User: An arginine juts from a helix of this target, with more basic side chains following it into a loop. The target comes from the mannitol-specific phosphotransferase system IIBC component of Actinomadura luteofluorescens, and the binder is an antibody Fv.

The target sequence is MNGKDIRKLVIACDAGMGSSVMLAGQLRKALRKQDVAVEHTPVDAIPADADVVVCHTGLAARARRGAGGTPVIPFEVYLGDPAVDRLVKAIKDGGEVDA

The starting design is VH: EVKLHQSGAELVNPGASVKISCKAPGYSFTNQIMEWVKQRPGHGLEWIGEIDPEVGWTNYNEKFKDKATFTADTSSNTAYMQLSSLTSDDSAVYYCAKDAFRYWGQGTTVTVSS VL: DIELTQSPSSMYASLGERVTITCKASQDISNYLNWFQQKPGKSPKTLIYHANRLKDGVPSRFSGSGSGQDYSLIISSLEFEDMGIYYCLQLYDDPTTFGGGTKLELK

Co-folded model of the target and the binder:
Amino acid sequence: MNGKDIRKLVIACDAGMGSSVMLAGQLRKALRKQDVAVEHTPVDAIPADADVVVCHTGLAARARRGAGGTPVIPFEVYLGDPAVDRLVKAIKDGGEVDA
Amino acid sequence: EVKLHQSGAELVNPGASVKISCKAPGYSFTNQIMEWVKQRPGHGLEWIGEIDPEVGWTNYNEKFKDKATFTADTSSNTAYMQLSSLTSDDSAVYYCAKDAFRYWGQGTTVTVSS
Amino acid sequence: DIELTQSPSSMYASLGERVTITCKASQDISNYLNWFQQKPGKSPKTLIYHANRLKDGVPSRFSGSGSGQDYSLIISSLEFEDMGIYYCLQLYDDPTTFGGGTKLELK
Repeated sequence: MNGKDIRKLVIACDAGMGSSVMLAGQLRKALRKQDVAVEHTPVDAIPADADVVVCHTGLAARARRGAGGTPVIPFEVYLGDPAVDRLVKAIKDGGEVDA
Repeated sequence: EVKLHQSGAELVNPGASVKISCKAPGYSFTNQIMEWVKQRPGHGLEWIGEIDPEVGWTNYNEKFKDKATFTADTSSNTAYMQLSSLTSDDSAVYYCAKDAFRYWGQGTTVTVSS
Repeated sequence: DIELTQSPSSMYASLGERVTITCKASQDISNYLNWFQQKPGKSPKTLIYHANRLKDGVPSRFSGSGSGQDYSLIISSLEFEDMGIYYCLQLYDDPTTFGGGTKLELK
């Protein structure tokens, strides 16, 4: 999938995690010039219309079972994670997004 | 389709304040930045600024930073723009927009009386 | 600020005519350009986003082209309902800025 085709980015999280709200806000700020919606949802409730899923590595296996073939980008840290930075760059510059 | 509904027309006195609302569907309110735009005959369209409705981050056009204040209420899925110290130059139609300007509100006319 | 210059400022066209409206940016804006239509007393209606992507529900006679600094809106066969004012806007850099508009009237 090319990053320029992403319209909906979903952060899959455990219920009630404030860190996912913070990450969603950071991604919306970074992507504010892109026509991309940024949401967060429980890992067991990933919407079918997600174009890419972002989650902590501890949730990656569960996210992949619920994502249906949508790319899942796991991260280790909520701030400055290289995988998240590469995803943002791919969305802005039109690079490939791989699970 | 995202439908944005704005509050009705306002006739206000110079020096007063006005607060314009923009309601979005709940499924789209917090997932995207809300934009605000001013339109006047002879001056075209001007970007006022933007807000992240979930976390409250704001970014203002320098021209409007002392004129406009953005807030949002996630419980009502409504964003607000307050305009202060009104003058005749503030008489305009004001729009909200979402999803990088793919969706626009119907506009709110503000008329500042003399 | 990035300036957008639309041409022409106004025009008359006949039903069925191919109409081209241009928008020139003062710098490269990398396809971060939208086209919208506004009819008198009505709110803006987005037609094209990201230079060449047709918004859902917009008739296929509308298309966008261009890159870098030079962009065009094309109406392949003008219909009566296409009368109004057409604007470009750029969202490459702050502040977001708008073209001056092109008024399209039936001949």

How do they meet?

Model: That arginine, R28, forms salt bridges with VH D52 and VH E54. The site continues through helix residue K29, the loop from R32 to V36, and the strand from A37 to H40. Binder residues are marked VH or VL, unmarked ones are the target's, and numbering is sequential along each chain, not by an antibody scheme.

All structures and outcomes here come from comparing computed models, not from measurement. Each design is judged against the baseline, the best one so far.

User: VL D94 in CDR-L3 forms salt bridges with R32 and K33. Is VL D94I predicted to bind more strongly than the starting baseline, or more weakly?

Model: Far more weakly, and the model cannot place the antibody reliably. Isoleucine offers nothing to pair with those positive charges, which probably removes an anchor. The aspartate stays.

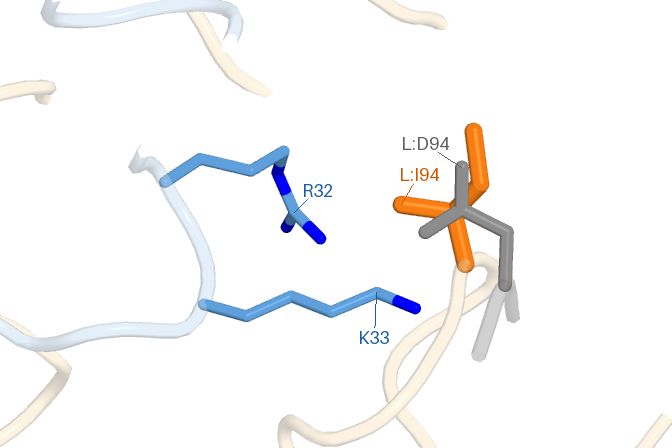
VL D94I beside target R32 and K33, with the old side chain gray, the new one orange and target residues blue. These views use one predicted model apiece and draw its polar contacts as dashes; the text counts only contacts that most of the models share.

User: VL T96, in the same loop, only grazes K33. Is VL T96N expected to be a poorer binder?

Model: No, a better one. Asparagine makes a hydrogen bond to K33, likely because its amide oxygen reaches farther than threonine's hydroxyl. VL N96 joins the baseline.

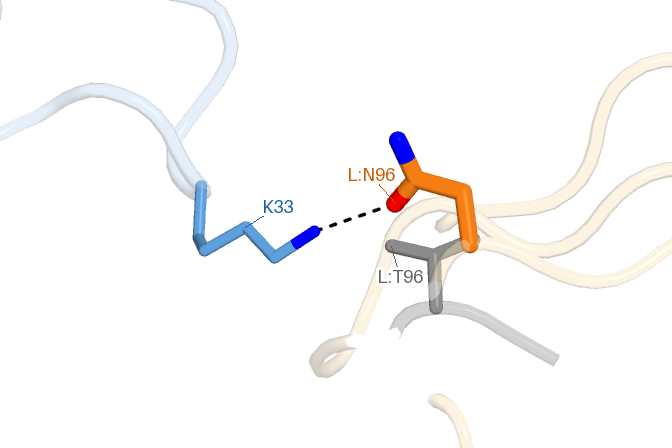
VL T96N with target K33.

User: VL L91, also in CDR-L3, brushes K33. I claim VL L91E and the baseline are predicted to bind about equally. True or false?

Model: True, so the leucine stays. Glutamate also only brushes K33, although a salt bridge appears elsewhere, between VL R53 and D5. An opposite charge nearby apparently adds little unless the side chains actually pair.

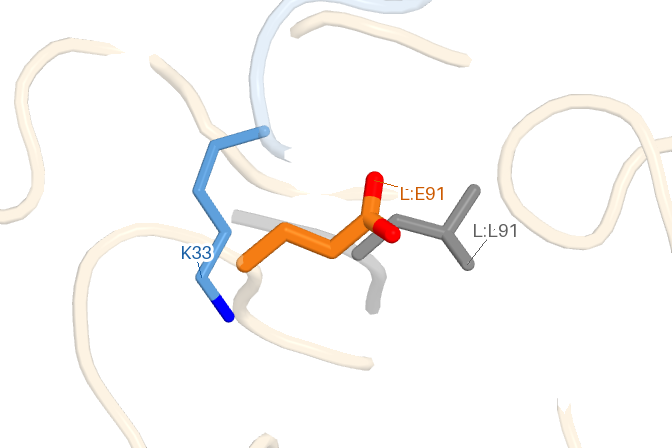
VL L91E with target K33.

User: VH W57 in CDR-H2 lies against K29 and R32 and hydrogen-bonds to the backbone of G25. Does VH W57F come out stronger or weaker?

Model: Much weaker in the prediction, so it is dropped. Phenylalanine keeps the K29 contact but loses R32 and the hydrogen bond. Its smaller ring probably cannot span these long side chains, and it lacks the indole NH donor.

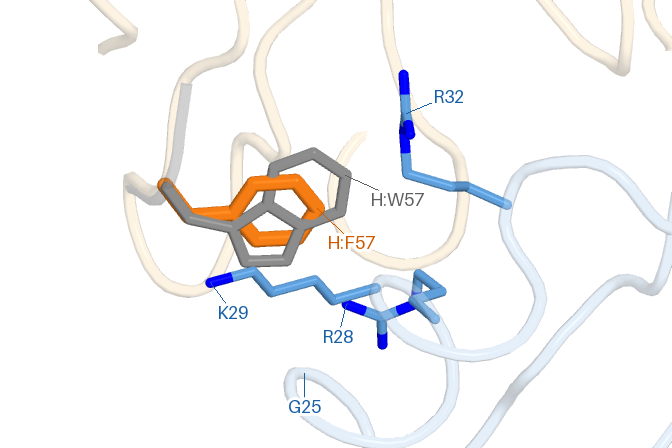
VH W57F among target G25, R28, K29 and R32.

User: VH A100 in CDR-H3 makes slight contact with D35. Is VH A100L a poorer binder?

Model: No, it is predicted to bind better. Leucine rests against both K33 and D35, probably filling space that alanine leaves open. Even charged residues have carbon stretches that suit a nonpolar neighbor. The baseline now carries VH L100 and VL N96.

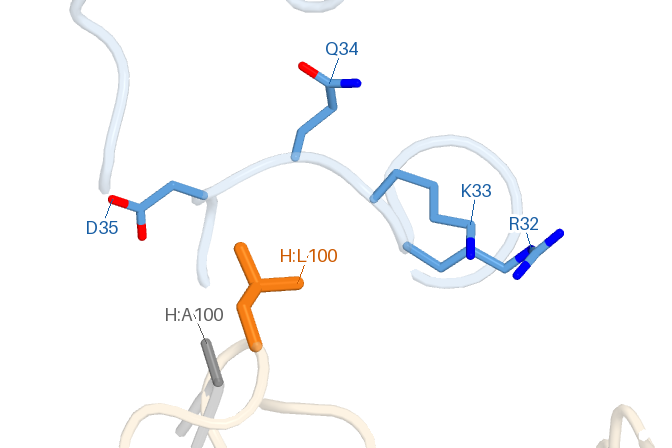
VH A100L beside the target loop from R32 to D35.

User: VL Y92 in CDR-L3 only skims K33. True or false: VL Y92E binds about as well as the baseline?

Model: False; its computed binding is worse, and it is not kept. Glutamate still only skims K33. Farther away, VH V55 loses V21 and VH W57 loses its bond to G25, while VH Q32 gains contact with A37 and VH L100 with Q34. The local contacts do not explain the decline.

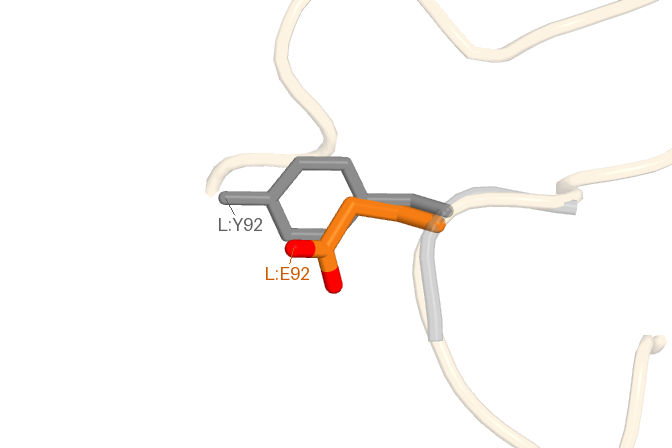
VL Y92E, with no target residue close enough to be drawn.

User: VH R102 in CDR-H3 has a salt bridge with D35 in this baseline. Is VH R102N stronger or weaker?

Model: Neither; predicted binding is equivalent, and the arginine stays. Asparagine hydrogen-bonds to D35, so a neutral polar partner seems sufficient here. Elsewhere, VH Q32 settles against A37 and VH L100 against Q34, while VH W57 loses its bond to G25.

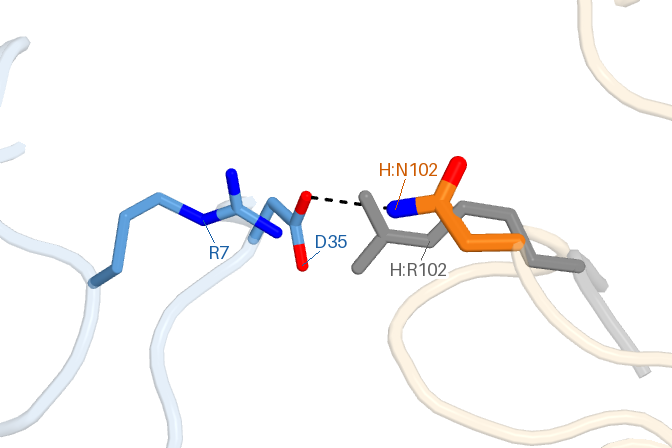
VH R102N with target R7 and D35.

User: And if VH R102K replaces that same D35 partner, is the design poorer?

Model: No, it is modelled as equivalent, leaving the baseline unchanged. Lysine preserves the salt bridge, with the same shifts elsewhere as asparagine. Both designs lose the VH W57 bond to G25 without a net cost, which suggests that the tryptophan's broad surface matters more than that bond.

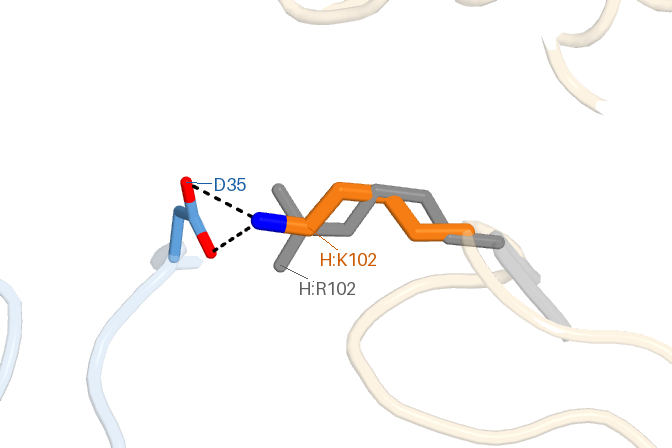
VH R102K with target D35.

User: Back to VL Y92 and its faint contact with K33. I claim VL Y92K matches the baseline.

Model: True, the predictions are about equal, so tyrosine remains. Lysine is just as marginal a neighbor of K33. The aromatic ring therefore seems dispensable, and its loss alone is unlikely to account for the glutamate result.

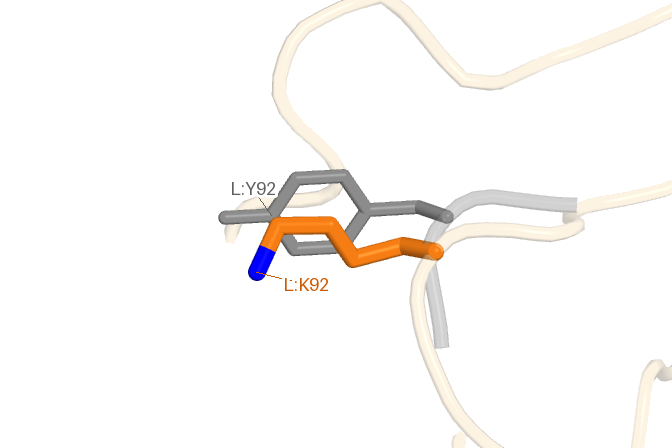
VL Y92K, with no target residue near enough to show.

User: VL N96 hydrogen-bonds to K33. Does the reversion VL N96T strengthen or weaken binding?

Model: It weakens predicted binding, so asparagine stays. Threonine falls back to grazing K33, and a new contact between VH Q32 and A37 does not compensate. The hydrogen bond appears to remain useful with VH L100 present.

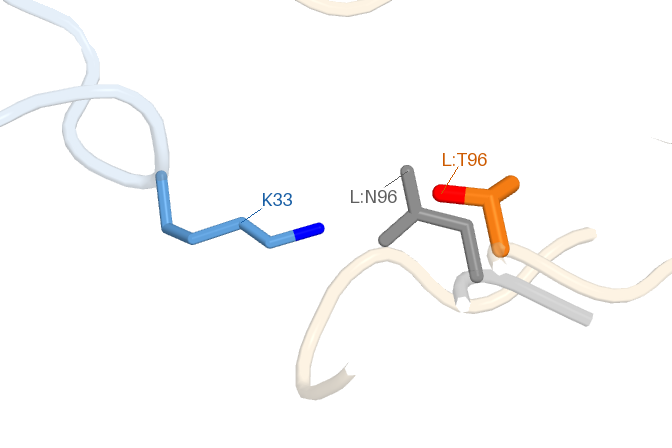
VL N96T with target K33.

User: What about VL N96A in place of that K33 partner? Is it a poorer binder?

Model: Yes, far poorer by prediction, and it is discarded. Alanine has no consistent contact with the target. The order of asparagine, then threonine, then alanine suggests that this position needs both reach and a polar group.

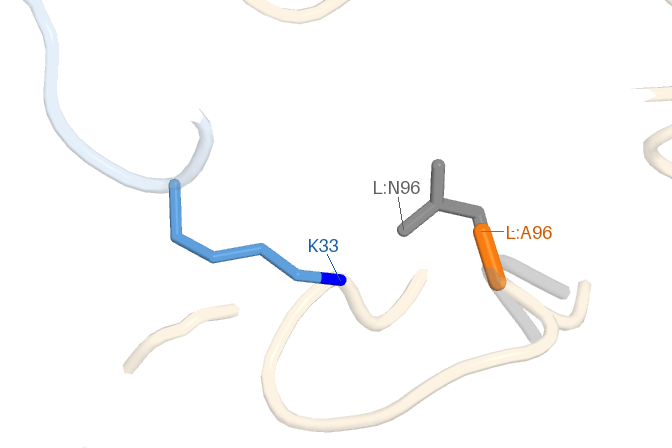
VL N96A with target K33.

User: VL D94 still pairs with R32 and K33. True or false: VL D94Y binds about equally?

Model: False; it is predicted to bind far worse, with no dependable placement of the antibody. Tyrosine fails despite its hydroxyl, as isoleucine does. Both remove the negative charge and add bulk, so a compact acid is the likely requirement. The aspartate is retained.

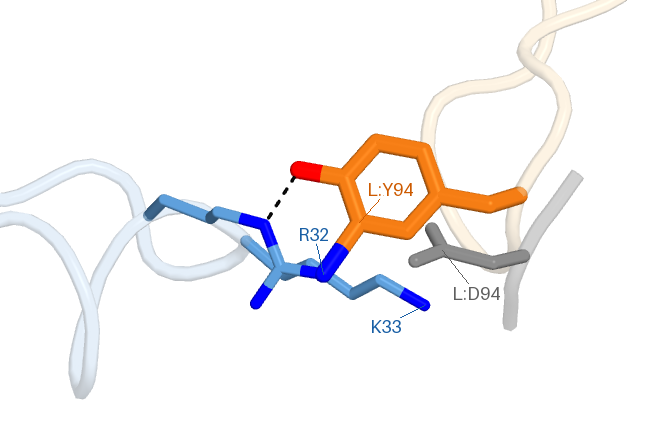
VL D94Y with target R32 and K33.

User: VH Q32 in CDR-H1 lightly touches R28 and A37. Which describes VH Q32R, stronger or weaker?

Model: Stronger, in the model. The arginine forms a salt bridge with D35 and lies along V36 and A37, while an unfavorable approach of VH D99 to D35 disappears. Its length and charge probably both suit this stretch, where an acid adjoins small nonpolar residues. VH R32 enters the baseline alongside VH L100 and VL N96.

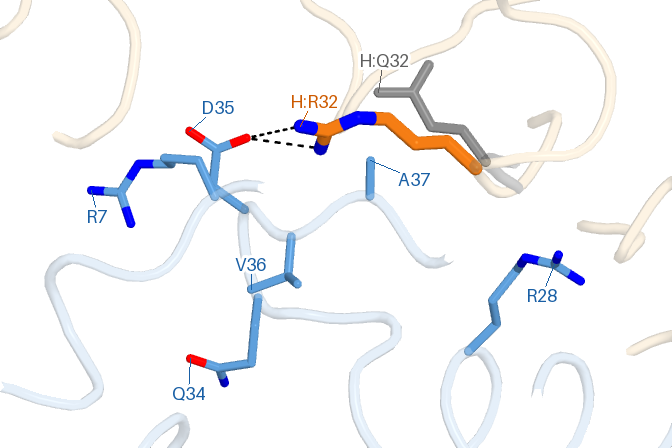
VH Q32R near target R28, D35, V36 and A37.

User: With VH R32 now engaging D35, V36 and A37, is VH R32G a poorer binder?

Model: Yes, it is computed to be poorer, so the arginine stays. Glycine gives up those contacts and only grazes R28. VL R53 gains a hydrogen bond to the K4 backbone, but VH R102 comes close to the like-charged R7. Losing the long cationic side chain is the likeliest cause.

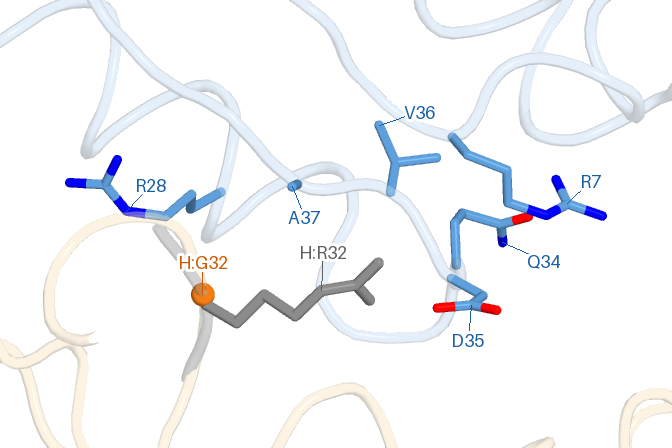
VH R32G near target R28, D35, V36 and A37.

User: VH D52 in CDR-H2 forms a salt bridge with R28. I claim VH D52R binds about as well as the baseline.

Model: False; predicted binding is far worse, and the model finds no reliable arrangement of the complex. The substitution removes a partner of R28 and puts a bulky positive group against a basic helix, so repulsion and crowding are both plausible. It is not carried forward.

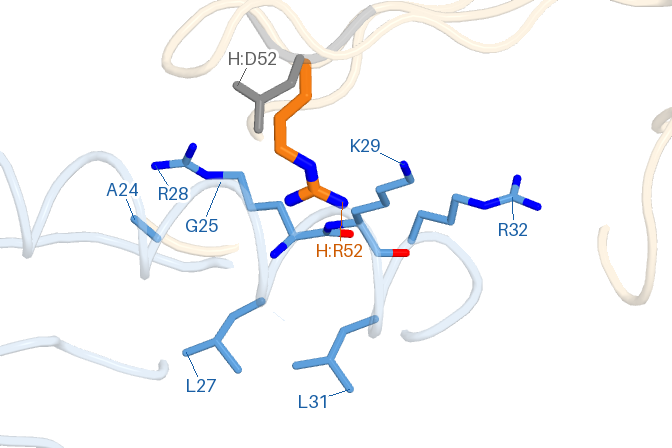
VH D52R laid onto the earlier design's pose, near target G25, R28, K29 and R32.

User: VL Y32 in CDR-L1 hydrogen-bonds to K4 and Q34. Is VL Y32R stronger or weaker?

Model: Neither; it is expected to bind equivalently, and tyrosine stays. Arginine keeps a hydrogen bond to Q34 but sits near the positive charge of K4. That this is tolerated suggests a forgiving position at the edge of the interface.

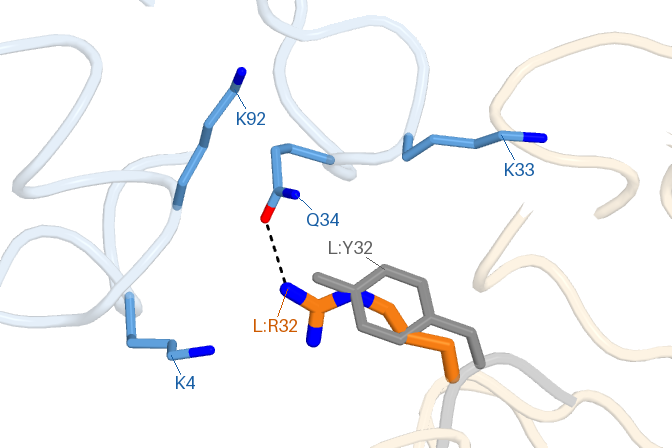
VL Y32R with target K4, K33 and Q34.

User: Does VL Y32H, replacing the same partner of K4 and Q34, make a poorer binder?

Model: No, an equivalent one by prediction, so the baseline holds. Histidine makes only light contact with K33 and Q34. The tyrosine's hydrogen bonds therefore seem to contribute little.

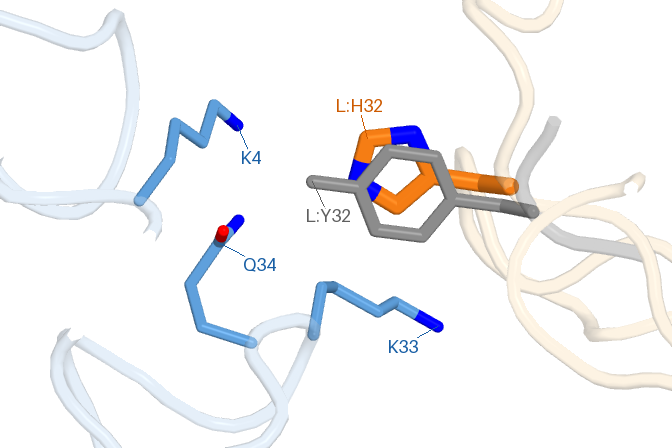
VL Y32H with target K4, K33 and Q34.

User: VH V55 in CDR-H2 sits against V21 and G25. True or false: VH V55D binds about equally?

Model: False; it binds worse in the model, and valine stays. Aspartate trades those contacts for a salt bridge with K29. VH D52 also meets and pairs with K29, and VH N31 gains a backbone hydrogen bond to R28. These polar gains probably do not repay the loss of snug, nonpolar contact with the helix.

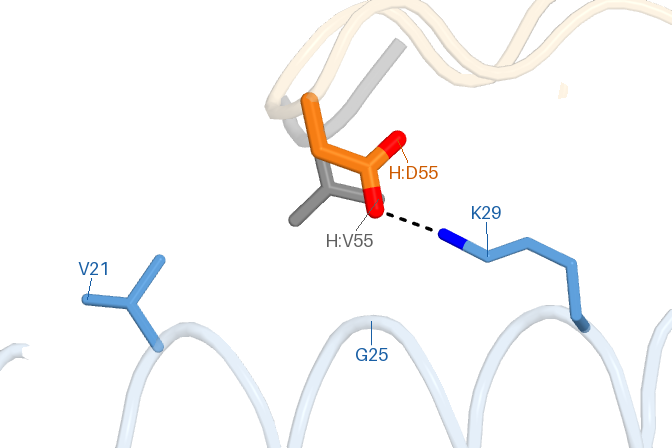
VH V55D with target V21, G25 and K29.

User: Which design is best overall?

Model: The one carrying VH Q32R, VH A100L and VL T96N. It is predicted to bind far better than the start, with a confidently modelled interface.

Its sequence is VH: EVKLHQSGAELVNPGASVKISCKAPGYSFTNRIMEWVKQRPGHGLEWIGEIDPEVGWTNYNEKFKDKATFTADTSSNTAYMQLSSLTSDDSAVYYCAKDLFRYWGQGTTVTVSS VL: DIELTQSPSSMYASLGERVTITCKASQDISNYLNWFQQKPGKSPKTLIYHANRLKDGVPSRFSGSGSGQDYSLIISSLEFEDMGIYYCLQLYDDPNTFGGGTKLELK

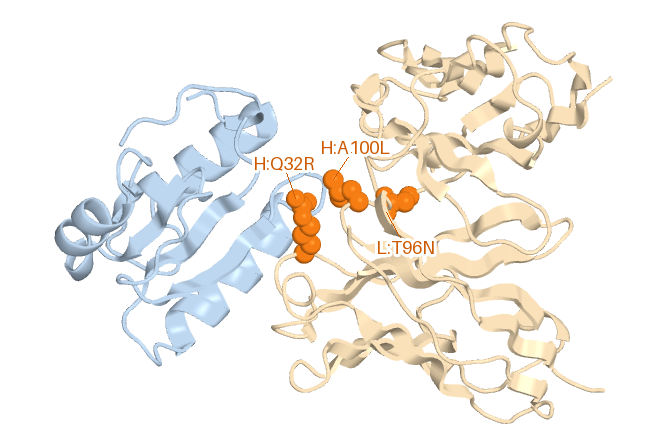
The whole final complex, with the target pale blue, the binder pale orange and the side chains that differ from the start as orange spheres.

User: What does this target want from a binder?

Model: The predictions favor acids that pair directly with its basic residues: VH D52 with R28, and VL D94 with R32 and K33. VH E54 and VH E50 add salt bridges to R28 and R32, and VH N31 hydrogen-bonds to the strand at V38 and E39, though these positions are untested.

They also favor a broad tryptophan at VH 57 across K29 and R32, and a small nonpolar residue at VH 55 against V21 and G25. The target loop is best served by asparagine at VL 96 reaching K33, leucine at VH 100 covering K33 to D35, and arginine at VH 32 pairing with D35. VH 102, VL 32 and VL 91 tolerate the alternatives tried.

The models argue against replacing the anchoring aspartates or shrinking the side chains at VH 57, VH 32 and VL 96. They also argue against adding acids merely because the site is basic: that gains nothing at VL 91 and lowers predicted binding at VL 92 and VH 55.